# Reshaping a minibinder for a bacterial ABM domain protein

The target is a bacterial ABM domain-containing protein, and the sequence used here may be just one domain of it. The binder is a helical minibinder of 85 residues.

Target sequence: MAIVVKYDVQGMDASRYDEIIRQLAAIGQGEPDGRMYHICYGDSERLQVIDVFEDYDRLNAFGQQLLPILQRLGIEVQPEAIEVYNIIEGRAD

Starting binder: NAIFEDPEFKRVLSELSEEKQKQFSFYVNSVIPMDPEKIEQAKEFLEKAEKEVAKSEEDLEILKKLSELVLEDLRRRAREARARQ

Co-folded model of the target and the binder:
């Protein structure tokens, strides 16, 4: 069962977001197993993230890698995991 | 993470369905990297997690016990960190 993760990030601008992505890639977690979608949105001074993972096991494994990076960078998050009811793929022209 | 190996934590956690165990474990993992000096923030976070996971008053009682074990672990780690300074 897929899981939506809303991170509710505090104080993340574009340079901090890019650094998180760089550090994840450096440890082989740039395309983590089981993450179906990664969406970063909002103002470049106050970015937010939504992920969709295929299950809790994959989500919890990724979290073990992500959260220490956020802590070292001083990025506070209040993550929430919400079970997916349905996903309907759209069409973008 | 050492809290997941604590016998009392494991015993209490097992009173929940496997689904709730995994769901609450997500929140426990999210707390562990937090600065242990921010215990009140961790407490508030865990209280929200309890409400998100609980489907009954029985669930909530079990989850509150789990949260207290996590908070005791965070307080112990904070004391150990100060002792090294």
């Amino acid at each position: 069962m897929a899981i939506v993760v809303k991170y509710d990030v505090q104080g993340m601008d574009a340079s901090r977001y890019d650094e998180i992505i760089r550090q994840l890639a450096a440890i082989g977690q740039g395309e983590p197993d089981g993450r179906m979608y990664h969406i970063c949105y909002g103002d470049s001074e106050r970015l937010q993230v939504i992920d969709v993972f295929e299950d809790y096991d994959r989500l919890n494994a990724f979290g073990q890698q992500l959260l220490p990076i956020l802590q070292r960078l001083g990025i506070e998050v209040q993550p929430e995991a919400i079970e997916v009811y349905n996903i309907i793929e759209g069409r973008a022209d | 993470n050492a809290i997941f190996e604590d016998p009392e934590f494991k015993r209490v956690l097992s009173e929940l369905s496997e689904e709730k165990q995994k769901q609450f474990s997500f929140y426990v993992n999210s707390v562990i990297p937090m600065d242990p000096e921010k215990i009140e923030q961790a407490k508030e976070f865990l209280e929200k997690a309890e409400k998100e996971v609980a489907k009954s008053e029985e669930d909530l009682e079990i989850l509150k016990k789990l949260s207290e074990l996590v908070l005791e672990d965070l307080r112990r780690r904070a004391r150990e960190a100060r002792a090294r300074q």

The site on the target includes a helical stretch from Y56 to Q71, the strand residues V5, E80, A81 and E83, and the loop residues M1, E76, Q78 and P79. The binder meets it mainly through its second helix.

All structures and binding effects described here are computed predictions, not laboratory findings. Every substitution is in the binder, and each mutant is made from and compared with the template, meaning the best design so far.

## 1. What does N29→Q do?

N29, in the binder's second helix, hydrogen-bonds to the target's Q64. The mutant ranks higher and becomes the template. Q29 bonds instead to the backbone of target N60 and lies against N60 and L67, although binder F26 loses touch with target E80. The extra methylene probably lets the amide reach the backbone while adding some nonpolar contact.

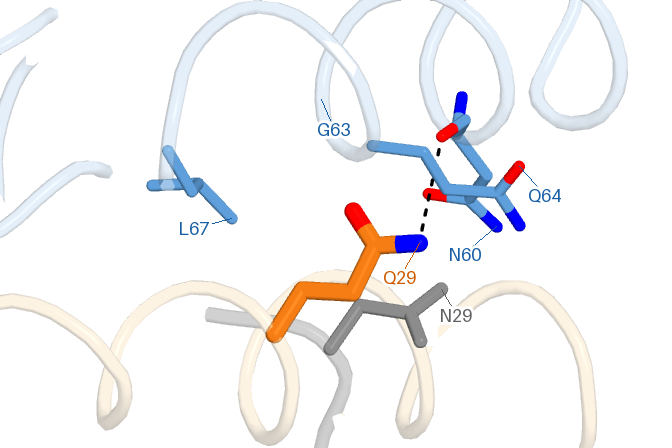
N29→Q beside target N60, G63, Q64 and L67, with the old side chain in gray, the new one in orange and target residues in blue. Each close-up shows one of several predicted models, with close polar atoms joined by dashes; the text goes by what most predictions agree on, which may be fewer bonds.

## 2. How does E19→R affect the interface?

E19, in the second helix, sits near the like-charged E83 of the target. Computed binding hardly moves, and the template keeps E19. The arginine forms a salt bridge with E83 and rests against target M1 and Y56. These favorable-looking contacts do not explain the flat result.

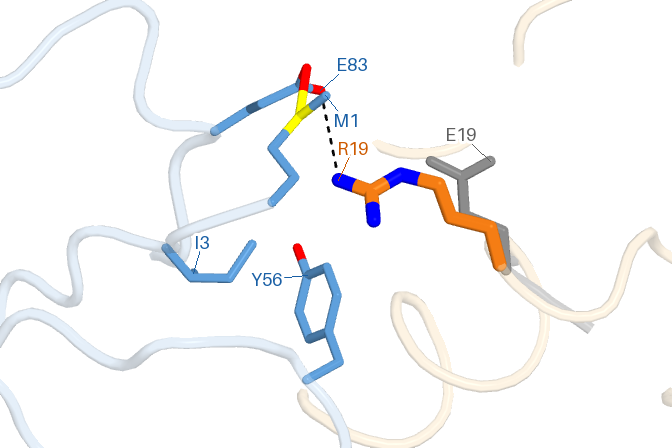
E19→R with target M1, I3, Y56 and E83.

## 3. What happens with Q23→H?

Q23, a turn further along, leans on the target's Y56. The substitution is predicted to be advantageous and is carried forward. H23 keeps that contact and hydrogen-bonds to both Y56 and the backbone of target A81. Its rigid ring, with a nitrogen on either side, seems suited to bridging the target's helix and strand.

Nearby contacts shift too. Binder E19 now touches Y56 while F26 leaves it, Y27 meets target E80, and Q29 gains a hydrogen bond to target N60.

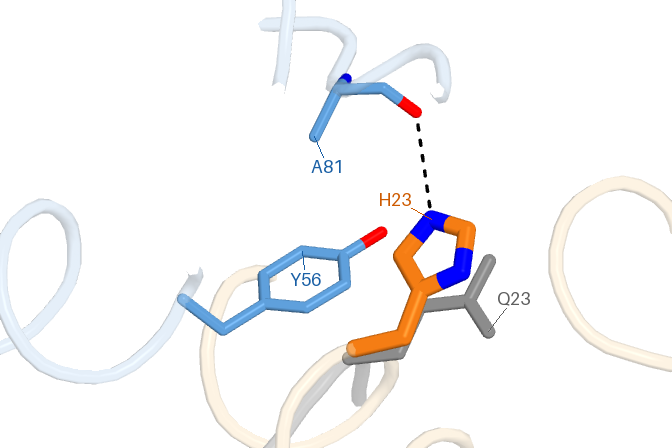
Q23→H with target Y56 and A81.

## 4. How does F45→K fare?

F45, in the binder's third helix, rests on the target's P79. With lysine here, computed binding goes down, so F45 stays. K45 hydrogen-bonds to target Q78 and the backbone of V77, but the P79 contact disappears, as does that between binder P33 and target L67. Exposed polar bonds are probably a poor exchange for an aromatic ring covering a proline.

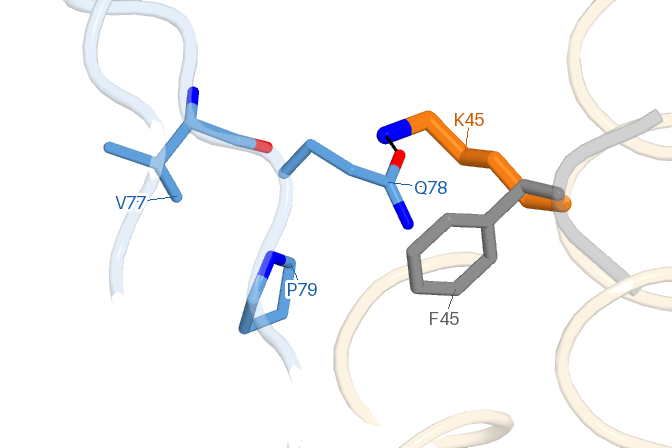
F45→K with target V77, Q78 and P79.

## 5. What follows from H23→N?

Binder H23 links the target's Y56 to the backbone of A81. The mutant ranks far lower and is set aside. N23 still touches Y56 and hydrogen-bonds to it, but the bond to A81 is gone. Asparagine appears too short to span the gap, and it also offers less surface than a ring.

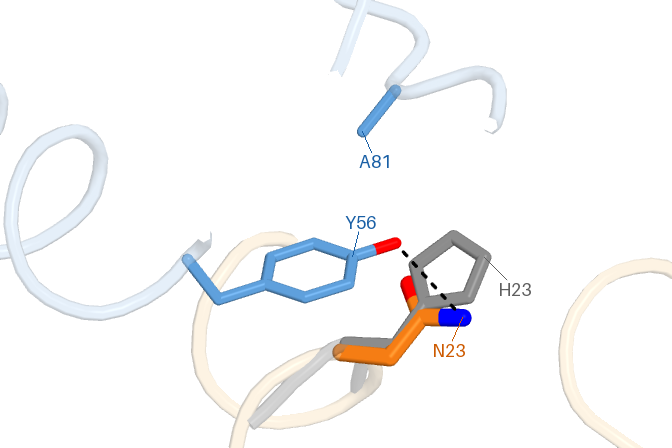
H23→N with target Y56 and A81.

## 6. What is the effect of K22→P?

K22, in the second helix, lies against target Y56 and D57, forms a salt bridge with D57 and makes a backbone hydrogen bond to N60. Proline is predicted to be severely damaging, and K22 is retained.

P22 keeps only the Y56 contact. Binder E19 also moves away from target Y56 and E83, and binder F26 loses target V5. Proline has neither a charge nor a backbone NH, so the likely cause is a lost salt bridge combined with a distorted helix.

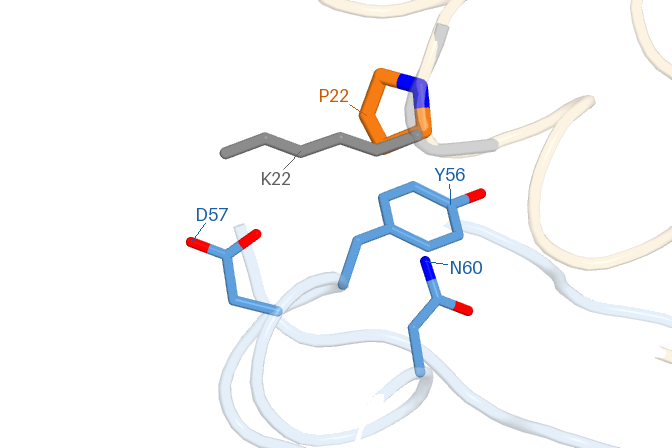
K22→P with target Y56, D57 and N60.

## 7. What does Y27→L change?

Y27, in the second helix, lies along the target's E80 and hydrogen-bonds to the backbone of A81. The leucine mutant ranks lower and is not kept. L27 touches target P79 instead, and binder Q29 and P33 both lose target L67. New hydrogen bonds from binder F26, Q29 and E52 evidently do not compensate. Leucine lacks the reach and the hydroxyl that probably fit tyrosine to this strand.

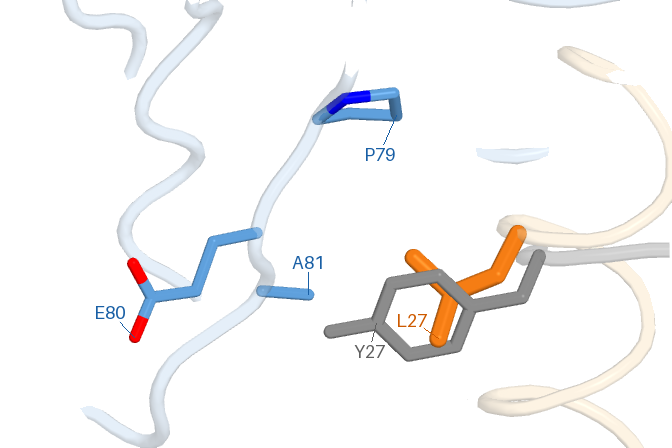
Y27→L with target P79, E80 and A81.

## 8. What comes of F26→Y?

F26, in the middle of the binding helix, nestles among target V5, L59, P79 and A81. Computed binding goes down, and the template keeps phenylalanine. Y26 holds on to L59, P79 and A81 but trades V5 for N60, while binder P33 loses target L67. The added hydroxyl is probably unwelcome in this nonpolar pocket and displaces the ring.

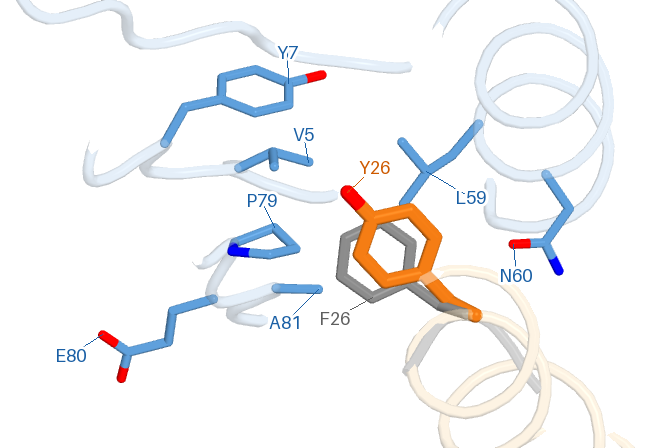
F26→Y with target V5, Y7, L59, N60, P79, E80 and A81.

## 9. What do P33→F/E52→Q do together?

P33, late in the second helix, touches target L67 and Q71 and makes a backbone hydrogen bond to Q71. E52, in the third helix, sits near the target's similarly charged E80. The double mutant ranks higher and becomes the template.

F33 keeps the proline's contacts and adds target P68, while Q52 lies against E80 and hydrogen-bonds to it. Wider nonpolar coverage and relief of charge repulsion are both plausible reasons, but neither substitution can be credited alone.

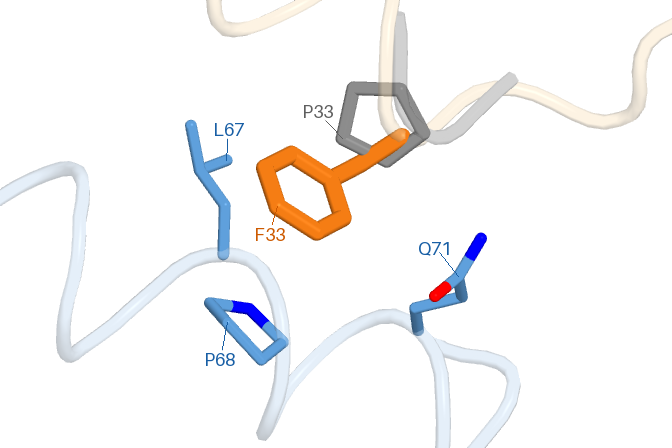
P33→F, from the double mutant, with target L67, P68 and Q71.

## 10. How does S30→Y compare?

S30, in the second helix, touches the target's P79. Tyrosine is predicted to be tolerated, with no clear gain, so serine remains. Y30 spreads over target L67, V77 and P79, but binder F33 loses its backbone hydrogen bond to target Q71. The added surface and the lost bond may roughly cancel.

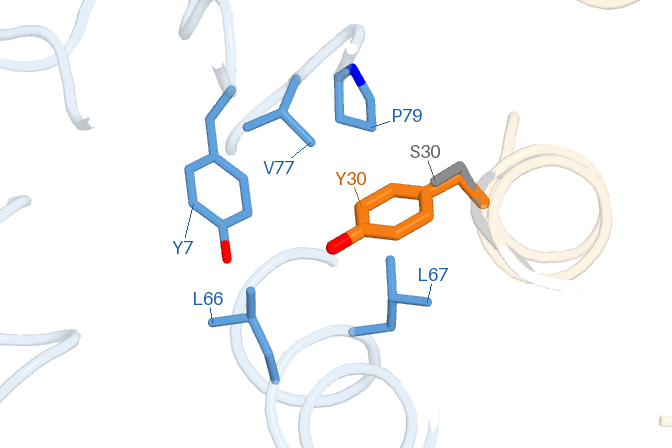
S30→Y with target Y7, L66, L67, V77 and P79.

## 11. Where does H23→S/Y27→K lead?

Binder H23 and Y27 both hydrogen-bond to the backbone of target A81, with H23 also holding Y56 and Y27 lying along E80. Computed binding falls sharply, and neither substitution is kept.

S23 retains the Y56 interactions, and K27 bonds to the backbone of target P79. Binder F26 gains a backbone bond to target N60, while binder Q52 loses its bond to E80. Neither new residue reaches A81, which probably matters, though the blame cannot be divided between them.

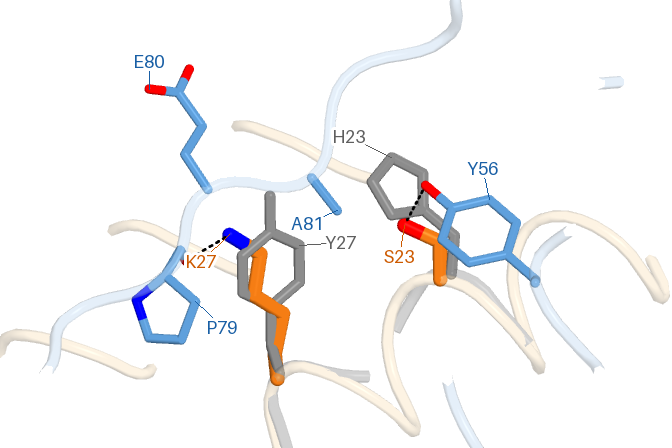
H23→S/Y27→K with target Y56, P79, E80 and A81.

## 12. What happens with N1→Q?

N1, in the loop at the binder's N-terminus, has no lasting contact with the target. The mutant ranks about level with the template, which stays as it is. Q1 forms a hydrogen bond to target Q64, but an exposed bond from a presumably mobile chain end is likely worth little.

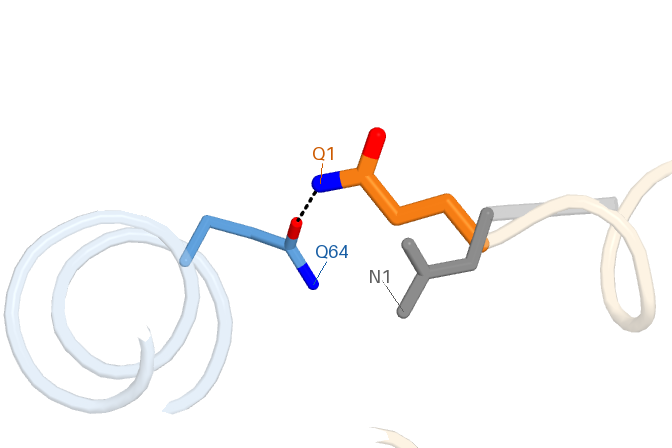
N1→Q with target Q64.

## 13. How does Q52→N fare?

Binder Q52 rests against the target's E80 and hydrogen-bonds to it. The shorter amide is predicted to be tolerated but is not adopted. N52 only grazes E80, which suggests that the glutamine's contacts contribute little. Both amides are neutral, so the value of removing the original negative charge remains open.

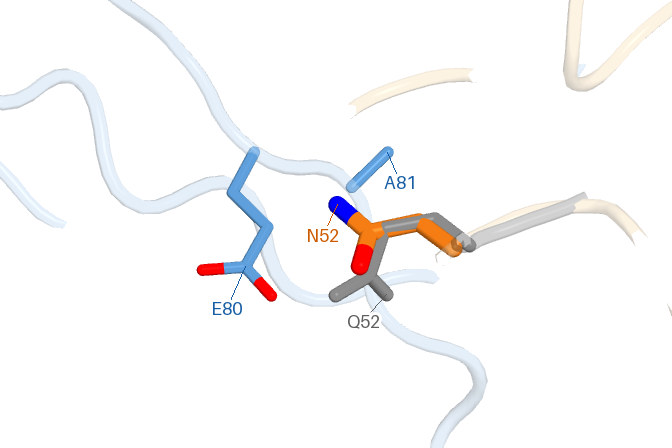
Q52→N with target E80 and A81.

## 14. What is the effect of E15→Q?

E15, in the binder's first helix, makes no consistent contact with the target. Computed binding is essentially unchanged, and E15 stays. Q15 makes no such contact either, so the position is probably too distant for its charge to matter.

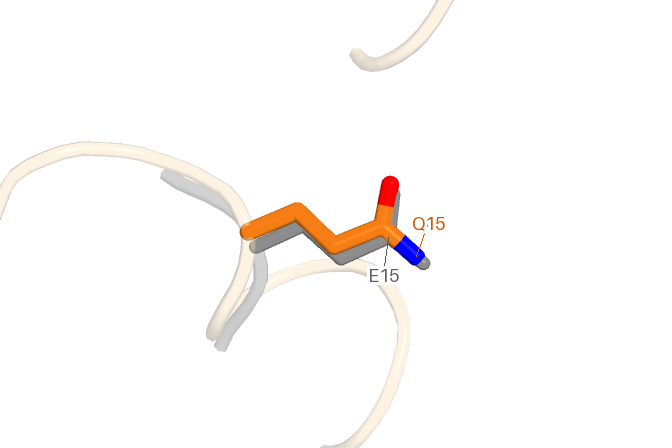
E15→Q, with no target residue close enough to be drawn.

## 15. What follows from Y27→N?

Binder Y27 still lies along target E80 and bonds to the backbone of A81. This mutant ranks far lower and is dropped. N27 merely brushes target P79, with both of the tyrosine's interactions gone. An ability to hydrogen-bond seems of little use without the length to reach the strand.

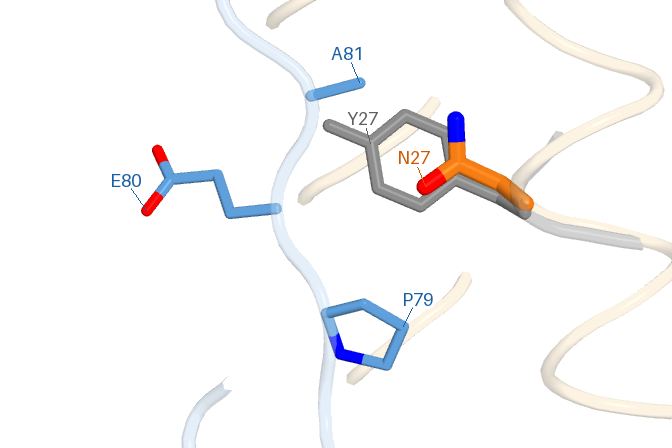
Y27→N with target P79, E80 and A81.

## 16. What do Y27→M/F33→D do together?

Binder Y27 engages target E80 and A81, while binder F33 covers target L67, P68 and Q71. The pair is predicted to be highly damaging, and the template keeps both rings.

The mutant cannot be placed reliably on the target, so its contacts are unknown. Methionine has no hydroxyl to offer the strand, and aspartate would bring a charge to a largely nonpolar patch. Either or both could be responsible.

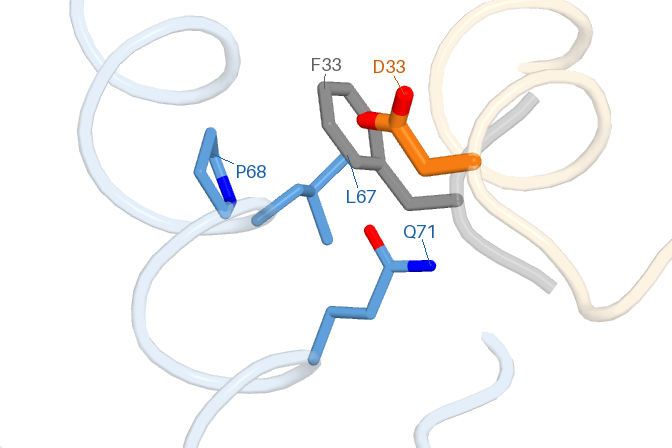
F33→D, from the double mutant, with target L67, P68 and Q71.

## 17. What does S25→A change?

S25, in the second helix, makes only glancing contact with the target's N60. The ranking stays much the same, and serine is retained. A25 skims N60 in a similar way, so the hydroxyl appears to add little to the interface.

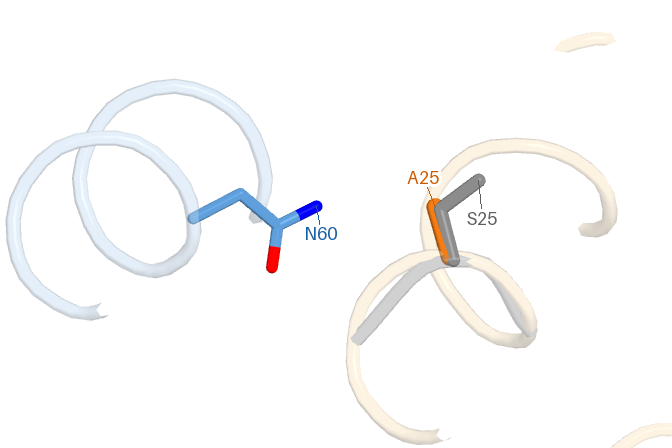
S25→A with target N60.

## 18. How does F26→Y fare in the template carrying F33 and Q52?

Here binder F26 touches target V5, L59, P79, E80 and A81. The mutant ranks lower, and F26 stays. Y26 gains N60 but loses V5 and E80, and binder S30 comes away from target P79. The loss of V5 in both templates supports the idea that the hydroxyl keeps the ring from seating fully.

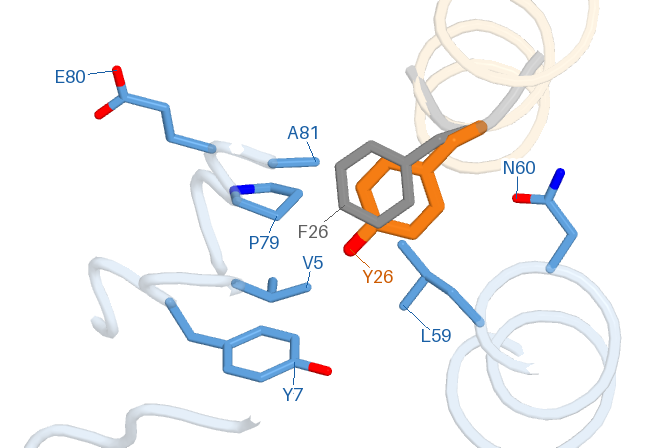
F26→Y in the later template, with target V5, Y7, L59, N60, P79, E80 and A81.

## Which design ranks highest?

The best design is the mutant from trial 9, carrying Q23→H/N29→Q/P33→F/E52→Q. It ranks far higher than the starting binder, and its interface is predicted with confidence.

Final binder: NAIFEDPEFKRVLSELSEEKQKHFSFYVQSVIFMDPEKIEQAKEFLEKAEKQVAKSEEDLEILKKLSELVLEDLRRRAREARARQ

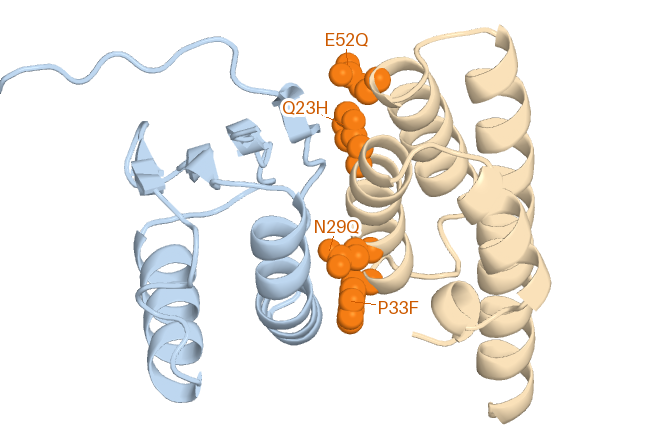
The whole final complex, with the target in pale blue, the binder in pale orange and the side chains that differ from the start as orange spheres.

## What does this target want from a binder?

The predictions favor an intact second helix with phenylalanine at binder position 26, seated among target V5, L59, P79 and A81. Beside it, they favor rings that can hydrogen-bond to the backbone of target A81: histidine at 23, which also holds target Y56, and tyrosine at 27. Glutamine at 29 reaches target N60 and L67, lysine at 22 pairs with target D57, and phenylalanine at 45 covers target P79.

Phenylalanine at 33 and a neutral amide at 52 are favored as a combination. Binder K38 keeps its salt bridge with target E76, but its importance is untested. The substitutions tried at binder positions 1, 15, 19, 25 and 30 make little predicted difference, even where they add contacts.

The models argue against proline at 22, short polar side chains at 23, a hydroxyl on the ring at 26, nonaromatic replacements at 27 and lysine at 45.